User: The target is a DNA methylase from Mycoplasmopsis bovigenitalium: MLRIISGKYRRLLINRPPREITRPTKDNIRESIINSLRFELENKNVLDLFAGSGALGIEMLSNGASHCVFIEKNHNVFNILKQNIESLKIENSNAYKSDAVAYLSNLSDTKFDFILIDPPYKQYDLVMQVLNLIVEKNLLNNSGKIVVETDDINQINLPNKFKDIQIRKFGKVNIIYLSK

The starting design is a 94-residue minibinder: HPSYYSRRDRREALALMNENHGDRARFSLRESRGPGGEEIEITISINDPDDEELQEALRRFILVLMADDSDPRSQRAYLRALRRAARRLRRRHQ

The predicted pose of the binder on its target:
Amino acid sequence: MLRIISGKYRRLLINRPPREITRPTKDNIRESIINSLRFELENKNVLDLFAGSGALGIEMLSNGASHCVFIEKNHNVFNILKQNIESLKIENSNAYKSDAVAYLSNLSDTKFDFILIDPPYKQYDLVMQVLNLIVEKNLLNNSGKIVVETDDINQINLPNKFKDIQIRKFGKVNIIYLSK
Amino acid sequence: HPSYYSRRDRREALALMNENHGDRARFSLRESRGPGGEEIEITISINDPDDEELQEALRRFILVLMADDSDPRSQRAYLRALRRAARRLRRRHQ
């Protein structure tokens, strides 16, 4: 079980996948992201490209985001995501069982205020592919932010389109915030 | 200790980046202690994101400062290069 940290759903519990390999620092990372963004979320739309249980996207909704799109590729994880959305009675969301690249490639005329990129371990090429698609298709609103979580910043080659870059390091994990 | 030594080098590299590139970007650094140990935050504001020379300088700066496996020899060489660039700029303004 996972507890929502702040906002509308604060202290409510959601399901997470069975004890997984990648768990130890996620609560600290999620708290840091929330603390960084909480005053910017009101009336904003969010894309959670690697949703998992939905925890991060749900935290954005809990803290004032107007809508969140959740993308999850794995069937069993997607069912957990849907259960979590239903148990909290979240009505301002869409959840799609899809590959992140396929989802982005098929988008037309949609822009987001926040795009969350927290992929599975060692998927550095996927992060760069997604970032390039976001830039190429102009999917981020002018005042928007991309949030990237990575355990190896040396593997990430940021596109040359962002005016503001913030990087916060927690042990081996880096959170990267990108704005136009 | 290694952490202490790296902190001083990070602050010098930051100051030199602002001196060397301050007409094109602004750099800030915050260091603190959290539950998991040392936390480091870098903020970079760039005037023109299409400035390829600046982007390469940023890439090098991030790699040296944020990577866990920094080589001390490479760190010292990087700092010397930054210092040389700053001295060249100061001479041009004399």

How does it sit on the target?

Model: Its second strand pairs with a target strand, with backbone hydrogen bonds from binder Ile40, Ile42, Ile44 and Ile46 to target Lys169, Ile167, Ile165 and Lys163. Alongside, its second helix rests Ile62, Leu63 and Met66 against target Ile153, Asn154, Ile167 and Lys169. All structures and mutation effects here are computed predictions, not measurements.

User: Binder Ile42 pairs with target Ile167, while binder loop residue Asp68 forms a salt bridge with target Lys169 and touches Lys172. With I42D and D68W, is binding tightened or loosened?

Model: Greatly loosened, by the look of the prediction. No reliable pose emerges, so contacts cannot explain the loss. A charge in the pairing strand or a bulky loop residue could be responsible.

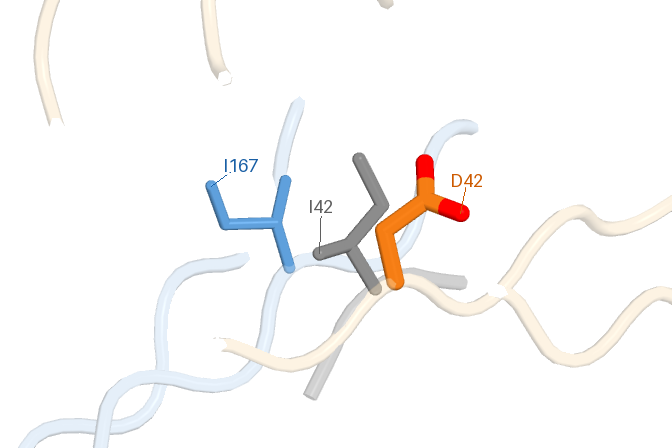
I42D beside target Ile167, with the old side chain gray, the new one orange and target residues blue. Only one of the repeated predictions is pictured each time, with dashes for its possible hydrogen bonds; the discussion ignores those that don't recur across predictions.

User: Binder loop residue Pro49 rests on target Lys161 and Lys163, and binder Ile62 on target Ile153 and Ile167. Would dropping the P49D, I62E mutant mean missing a better binder?

Model: No, drop it; predicted binding declines sharply. Both new residues only graze the target, and binder Asp50 loses its salt bridge to target Lys161. A carboxylate probably suits the two isoleucines poorly, though losing proline's rigidity may also matter.

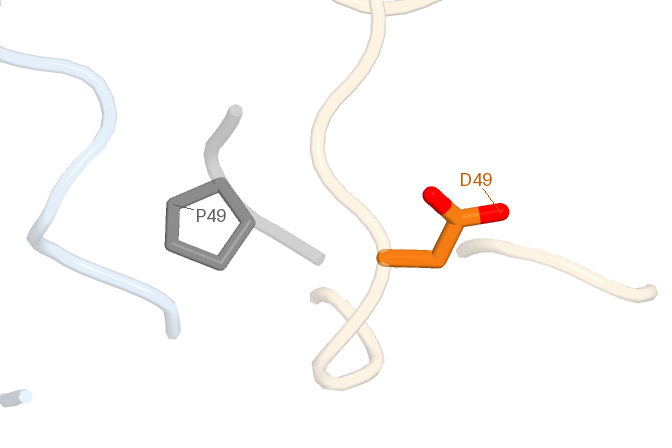
P49D, with the earlier binder laid onto the mutant's pose.

User: Binder Thr43, in the pairing strand, brushes target Ile165 and Gln166, and binder Asp68 bridges to target Lys169. Is T43N with D68A better, worse or the same?

Model: About the same, as modelled. Binder Asn43 hydrogen-bonds to target Gln166, but binder Glu41 loses its own bond there, and alanine gives up the salt bridge. That bridge may be dispensable, or its loss may be offset.

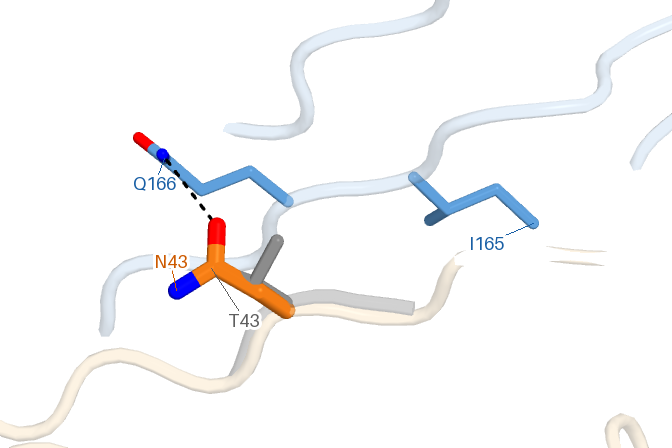
T43N with target Ile165 and Gln166.

User: Binder strand residue Glu41 hydrogen-bonds to target Gln166 and forms a salt bridge with Arg168. Glu52, in the binder's second helix, skims target Asn160. Predict the consequence of E41N with E52P.

Model: Probably no change in engagement. Binder Asn41 keeps the hydrogen bond and still lies against both target residues, which may be enough without the charge. The proline makes no lasting contact.

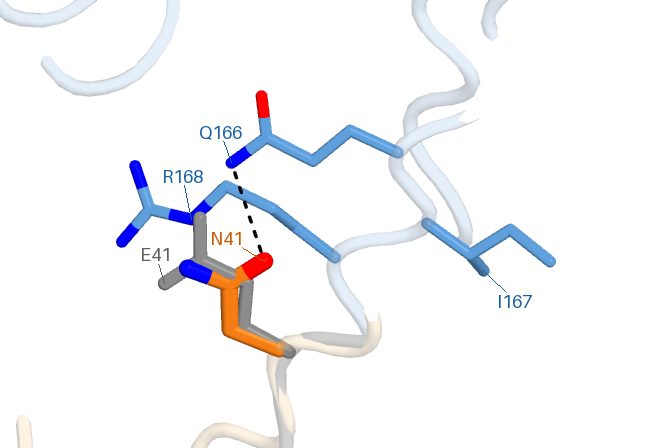
E41N with target Gln166, Ile167 and Arg168.

User: Binder Leu63 rests on target Asn154, and binder Ala67, just past the helix, grazes target Ile153, Asn154 and Lys169. Is the L63E, A67R mutant tighter or looser than the current lead?

Model: Neither; predicted affinity roughly matches. Binder Glu63 makes a backbone hydrogen bond with target Asn154, which the arginine also touches. Binder Met66 loses its packing on target Ile167 and its bond to Lys169, so gains and losses may cancel.

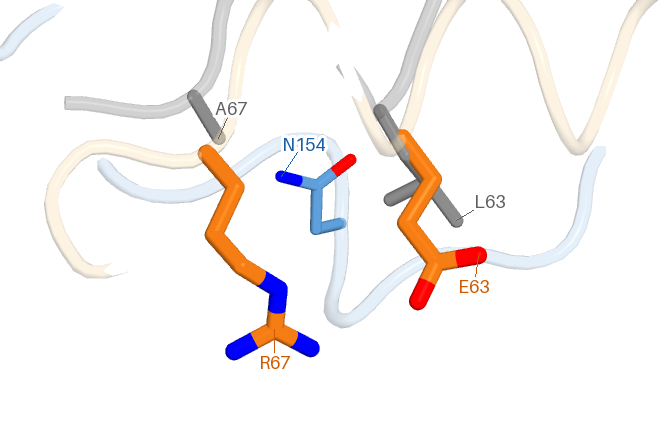
L63E and A67R with target Asn154.

User: Binder strand residue Ser45 hydrogen-bonds to target Asp164, and binder loop residue Asp69 just reaches target Asn154. Does S45T with D69N impair binding?

Model: No; predicted binding is left intact. Threonine retains a hydroxyl and the same bond, while the asparagine adds a bond to target Asn154 without evident benefit. The starting design remains the current lead.

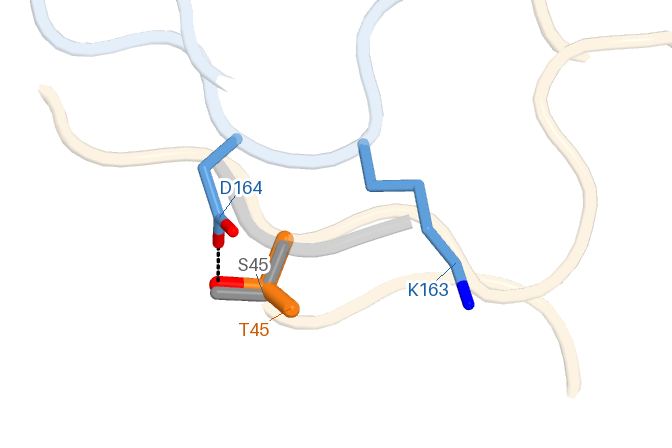
S45T with target Lys163 and Asp164.

User: In the binder's second helix, Gln55 lies against target Asn160. Binder Met66 contacts target Ile167 and Lys169, with a backbone bond to the latter. Do Q55F and M66V tighten or loosen binding?

Model: Seemingly neither, in the prediction. Binder Phe55 covers target Pro159 and Asn160, and binder Val66 trades target Ile167 for Ile153 while keeping the backbone bond. One nonpolar contact may simply replace another.

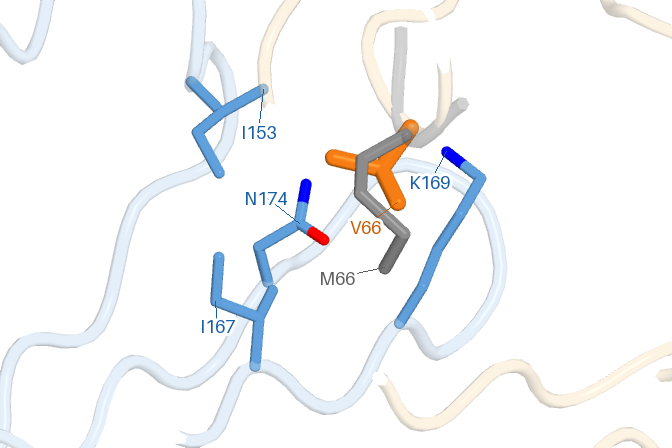
M66V with target Ile153, Ile167, Lys169 and Asn174.

User: Binder Glu52 skims target Asn160, and binder Asp68 meets target Lys169 and Lys172. I'm tempted to drop E52D with D68N. Would I miss a better binder?

Model: Yes, keep it; it is predicted to bind better and becomes the current lead. Binder Asn68 hydrogen-bonds to target Lys169 and to the backbones of target Asp151 and Lys172. An amide can donate as well as accept hydrogen bonds, which may suit this site better than a carboxylate. Binder Ile42, Leu63 and Met66 also gain contacts with target Ile167, Ile153 and Asn174, respectively. Binder Asp52 stays peripheral, so D68N is the likelier cause, though it is not tested alone.

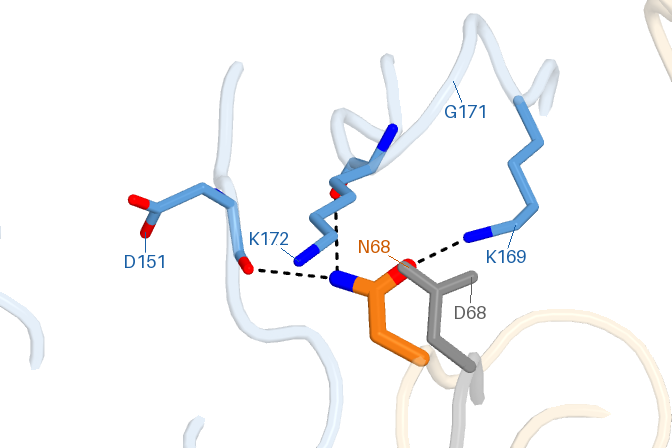
D68N with target Asp151, Lys169, Gly171 and Lys172.

User: Binder Ile46 pairs with target Lys163 and now also leans on Ile165. Arg88, in the binder's third helix, has no stable target contact. Is I46L with R88E better, worse or the same?

Model: Worse, as computed. Binder Leu46 keeps the backbone pairing but loses target Ile165, and the contacts just gained by binder Ile42, Leu63 and Met66 disappear. Isoleucine's beta-branched shape may fit this strand better. Binder Glu88 makes no steady contact, although its reversed charge could contribute.

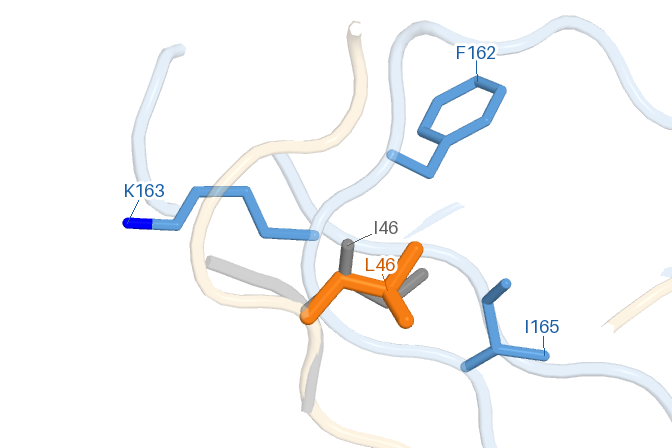
I46L with target Phe162, Lys163 and Ile165.

User: Binder Asp52 brushes target Asn160. Binder Met66 sits against target Ile167 and Lys169, with backbone bonds to Lys169 and Asn174. What do you predict for D52E with M66E?

Model: Probably much weaker engagement. Binder Glu66 gains a salt bridge to target Lys169 but lies near the like charge of target Asp152, and binder residues 42, 62 and 66 all stop packing against target Ile167. D52E restores the starting residue, here without stable contact, so charge disrupting the nonpolar cluster is the likelier explanation.

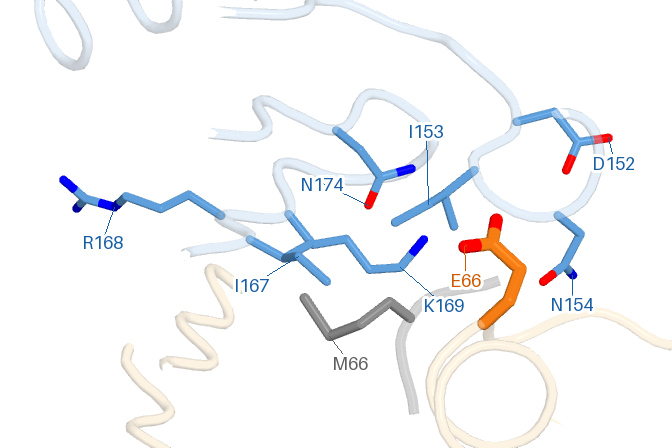
M66E with target Asp152, Ile153, Asn154, Ile167 and Lys169.

User: Binder Ile42 pairs with and leans on target Ile167, and binder Asn68 bonds to target Asp151, Lys169 and Lys172. Relative to the current lead, is the I42D, N68E mutant tighter or looser?

Model: Far looser, by prediction, with no dependable pose from which to read contacts. Both mutants carrying I42D behave this way, suggesting that charge is poorly tolerated there, but both also change binder position 68.

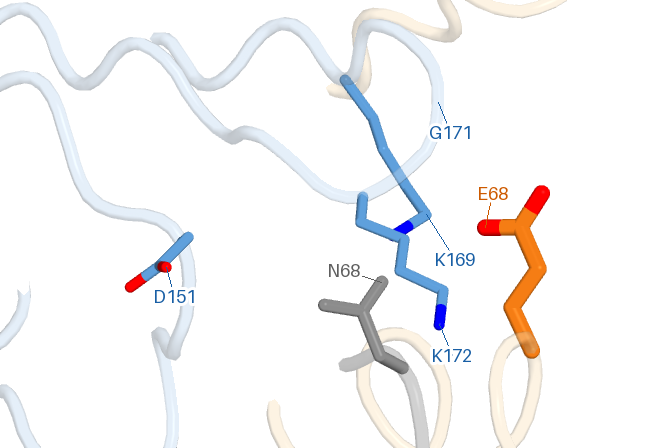
N68E, laid onto the earlier design's pose, with target Asp151, Lys169, Gly171 and Lys172.

User: Binder Glu39, early in the pairing strand, lies on target Phe170. Binder loop residue Asp50 now only grazes target Asn160 and Lys161. Does E39F with D50E impair binding?

Model: No, it improves predicted binding, and this mutant becomes the current lead. Binder Phe39 contacts target Arg168 and Phe170, while binder Glu50 forms a salt bridge with target Lys161. An aromatic ring suits flat arginine and phenylalanine side chains, and glutamate reaches farther than aspartate, so either mutation could help. Binder Pro35, Thr43 and Pro49 also gain contacts with target Glu31, Gln166 and Phe162, respectively.

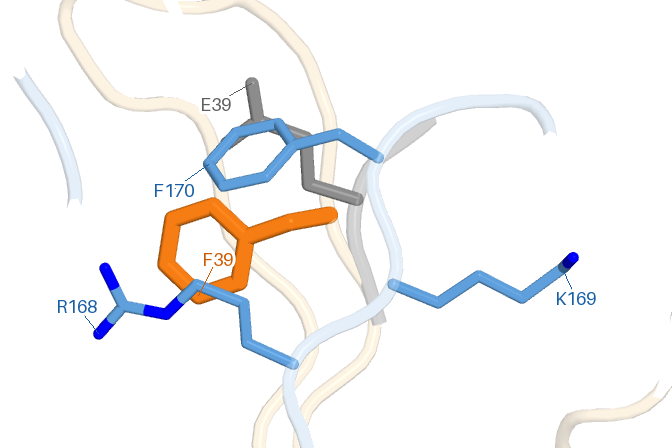
E39F with target Arg168, Lys169 and Phe170.

User: Binder Ile42 still leans on target Ile167, and binder Ala67 grazes target Ile153, Asn154 and Lys169. With I42S and A67N, is binding tightened or loosened?

Model: Loosened, going by the prediction. Binder Ser42 keeps the backbone bond but loses the packing against target Ile167, and the asparagine only brushes target Lys169. Serine is plausibly too small and polar to cover this patch.

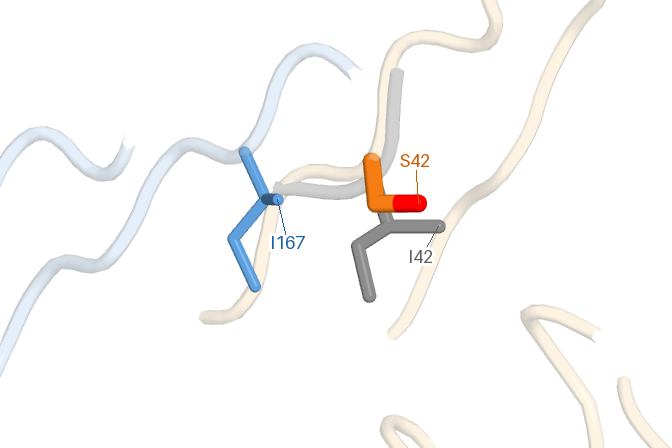
I42S with target Ile167.

User: Leu58 and Ser74, in the binder's second and third helices, have no persistent target contacts. Would skipping L58V with S74K cost me a better binder?

Model: No, it is expected to bind about the same, so the current lead stays. The valine just reaches target Ile165, and the lysine finds no steady partner. Binder Ile46 loses its packing on target Ile165 without evident cost, so that contact alone may not explain the I46L mutant.

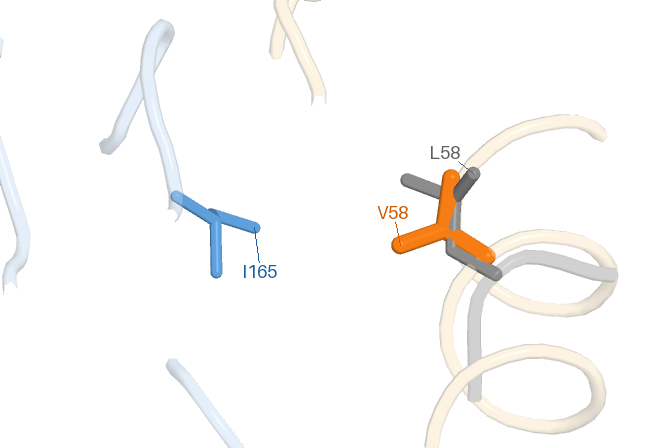
L58V with target Ile165.

User: Binder Ile42 and Met66 both press against target Ile167, and the methionine also meets target Lys169 and Asn174. Is I42V with M66V better, worse or the same as the current lead?

Model: Worse, as modelled. Binder Val42 keeps its backbone bond but no longer packs against target Ile167, while binder Val66 keeps the methionine's contacts and adds target Ile153. M66V is tolerated alongside Q55F in the starting design, so the shorter side chain at binder position 42 is the likelier cause.

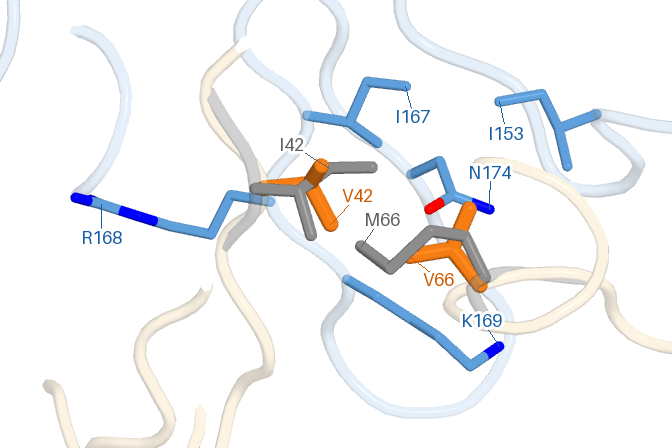
I42V and M66V with target Ile153, Ile167, Arg168, Lys169 and Asn174.

User: Which design comes out best overall?

Model: The best predicted binder carries E39F, D50E, E52D and D68N: HPSYYSRRDRREALALMNENHGDRARFSLRESRGPGGEFIEITISINDPEDDELQEALRRFILVLMANDSDPRSQRAYLRALRRAARRLRRRHQ

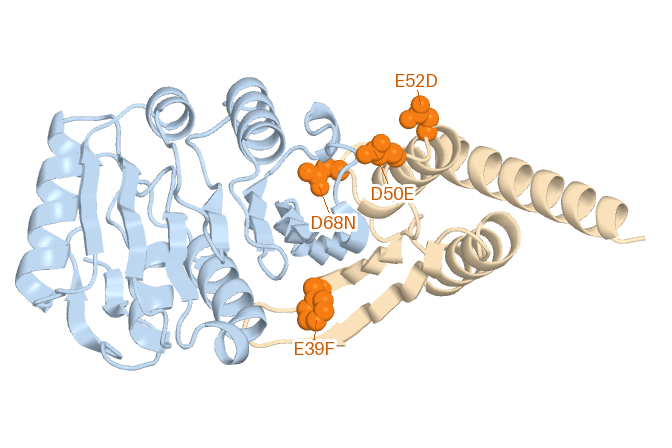
The final complex, with the target pale blue, the binder pale orange and side chains that differ from the start as orange spheres.

User: What does this target want from a binder?

Model: The predictions favor a strand paired along target Lys163 to Lys169, backed by nonpolar side chains at binder positions 42, 62 and 66 that cover target Ile153 and Ile167. Isoleucine is preferred at binder positions 42 and 46. Around that core, they favor an aromatic residue at binder position 39 against target Arg168 and Phe170, a glutamate at 50 reaching target Lys161, and an asparagine at 68 bonding to the target backbone. These preferences are inferences, since every mutation comes paired with another.

Extra hydrogen bonds to target Gln166 or Asn154 bring no clear gain in themselves. The predictions argue against shrinking binder Ile42 and, most strongly, against acidic residues at binder positions 42, 62 and 66, even where a salt bridge is available.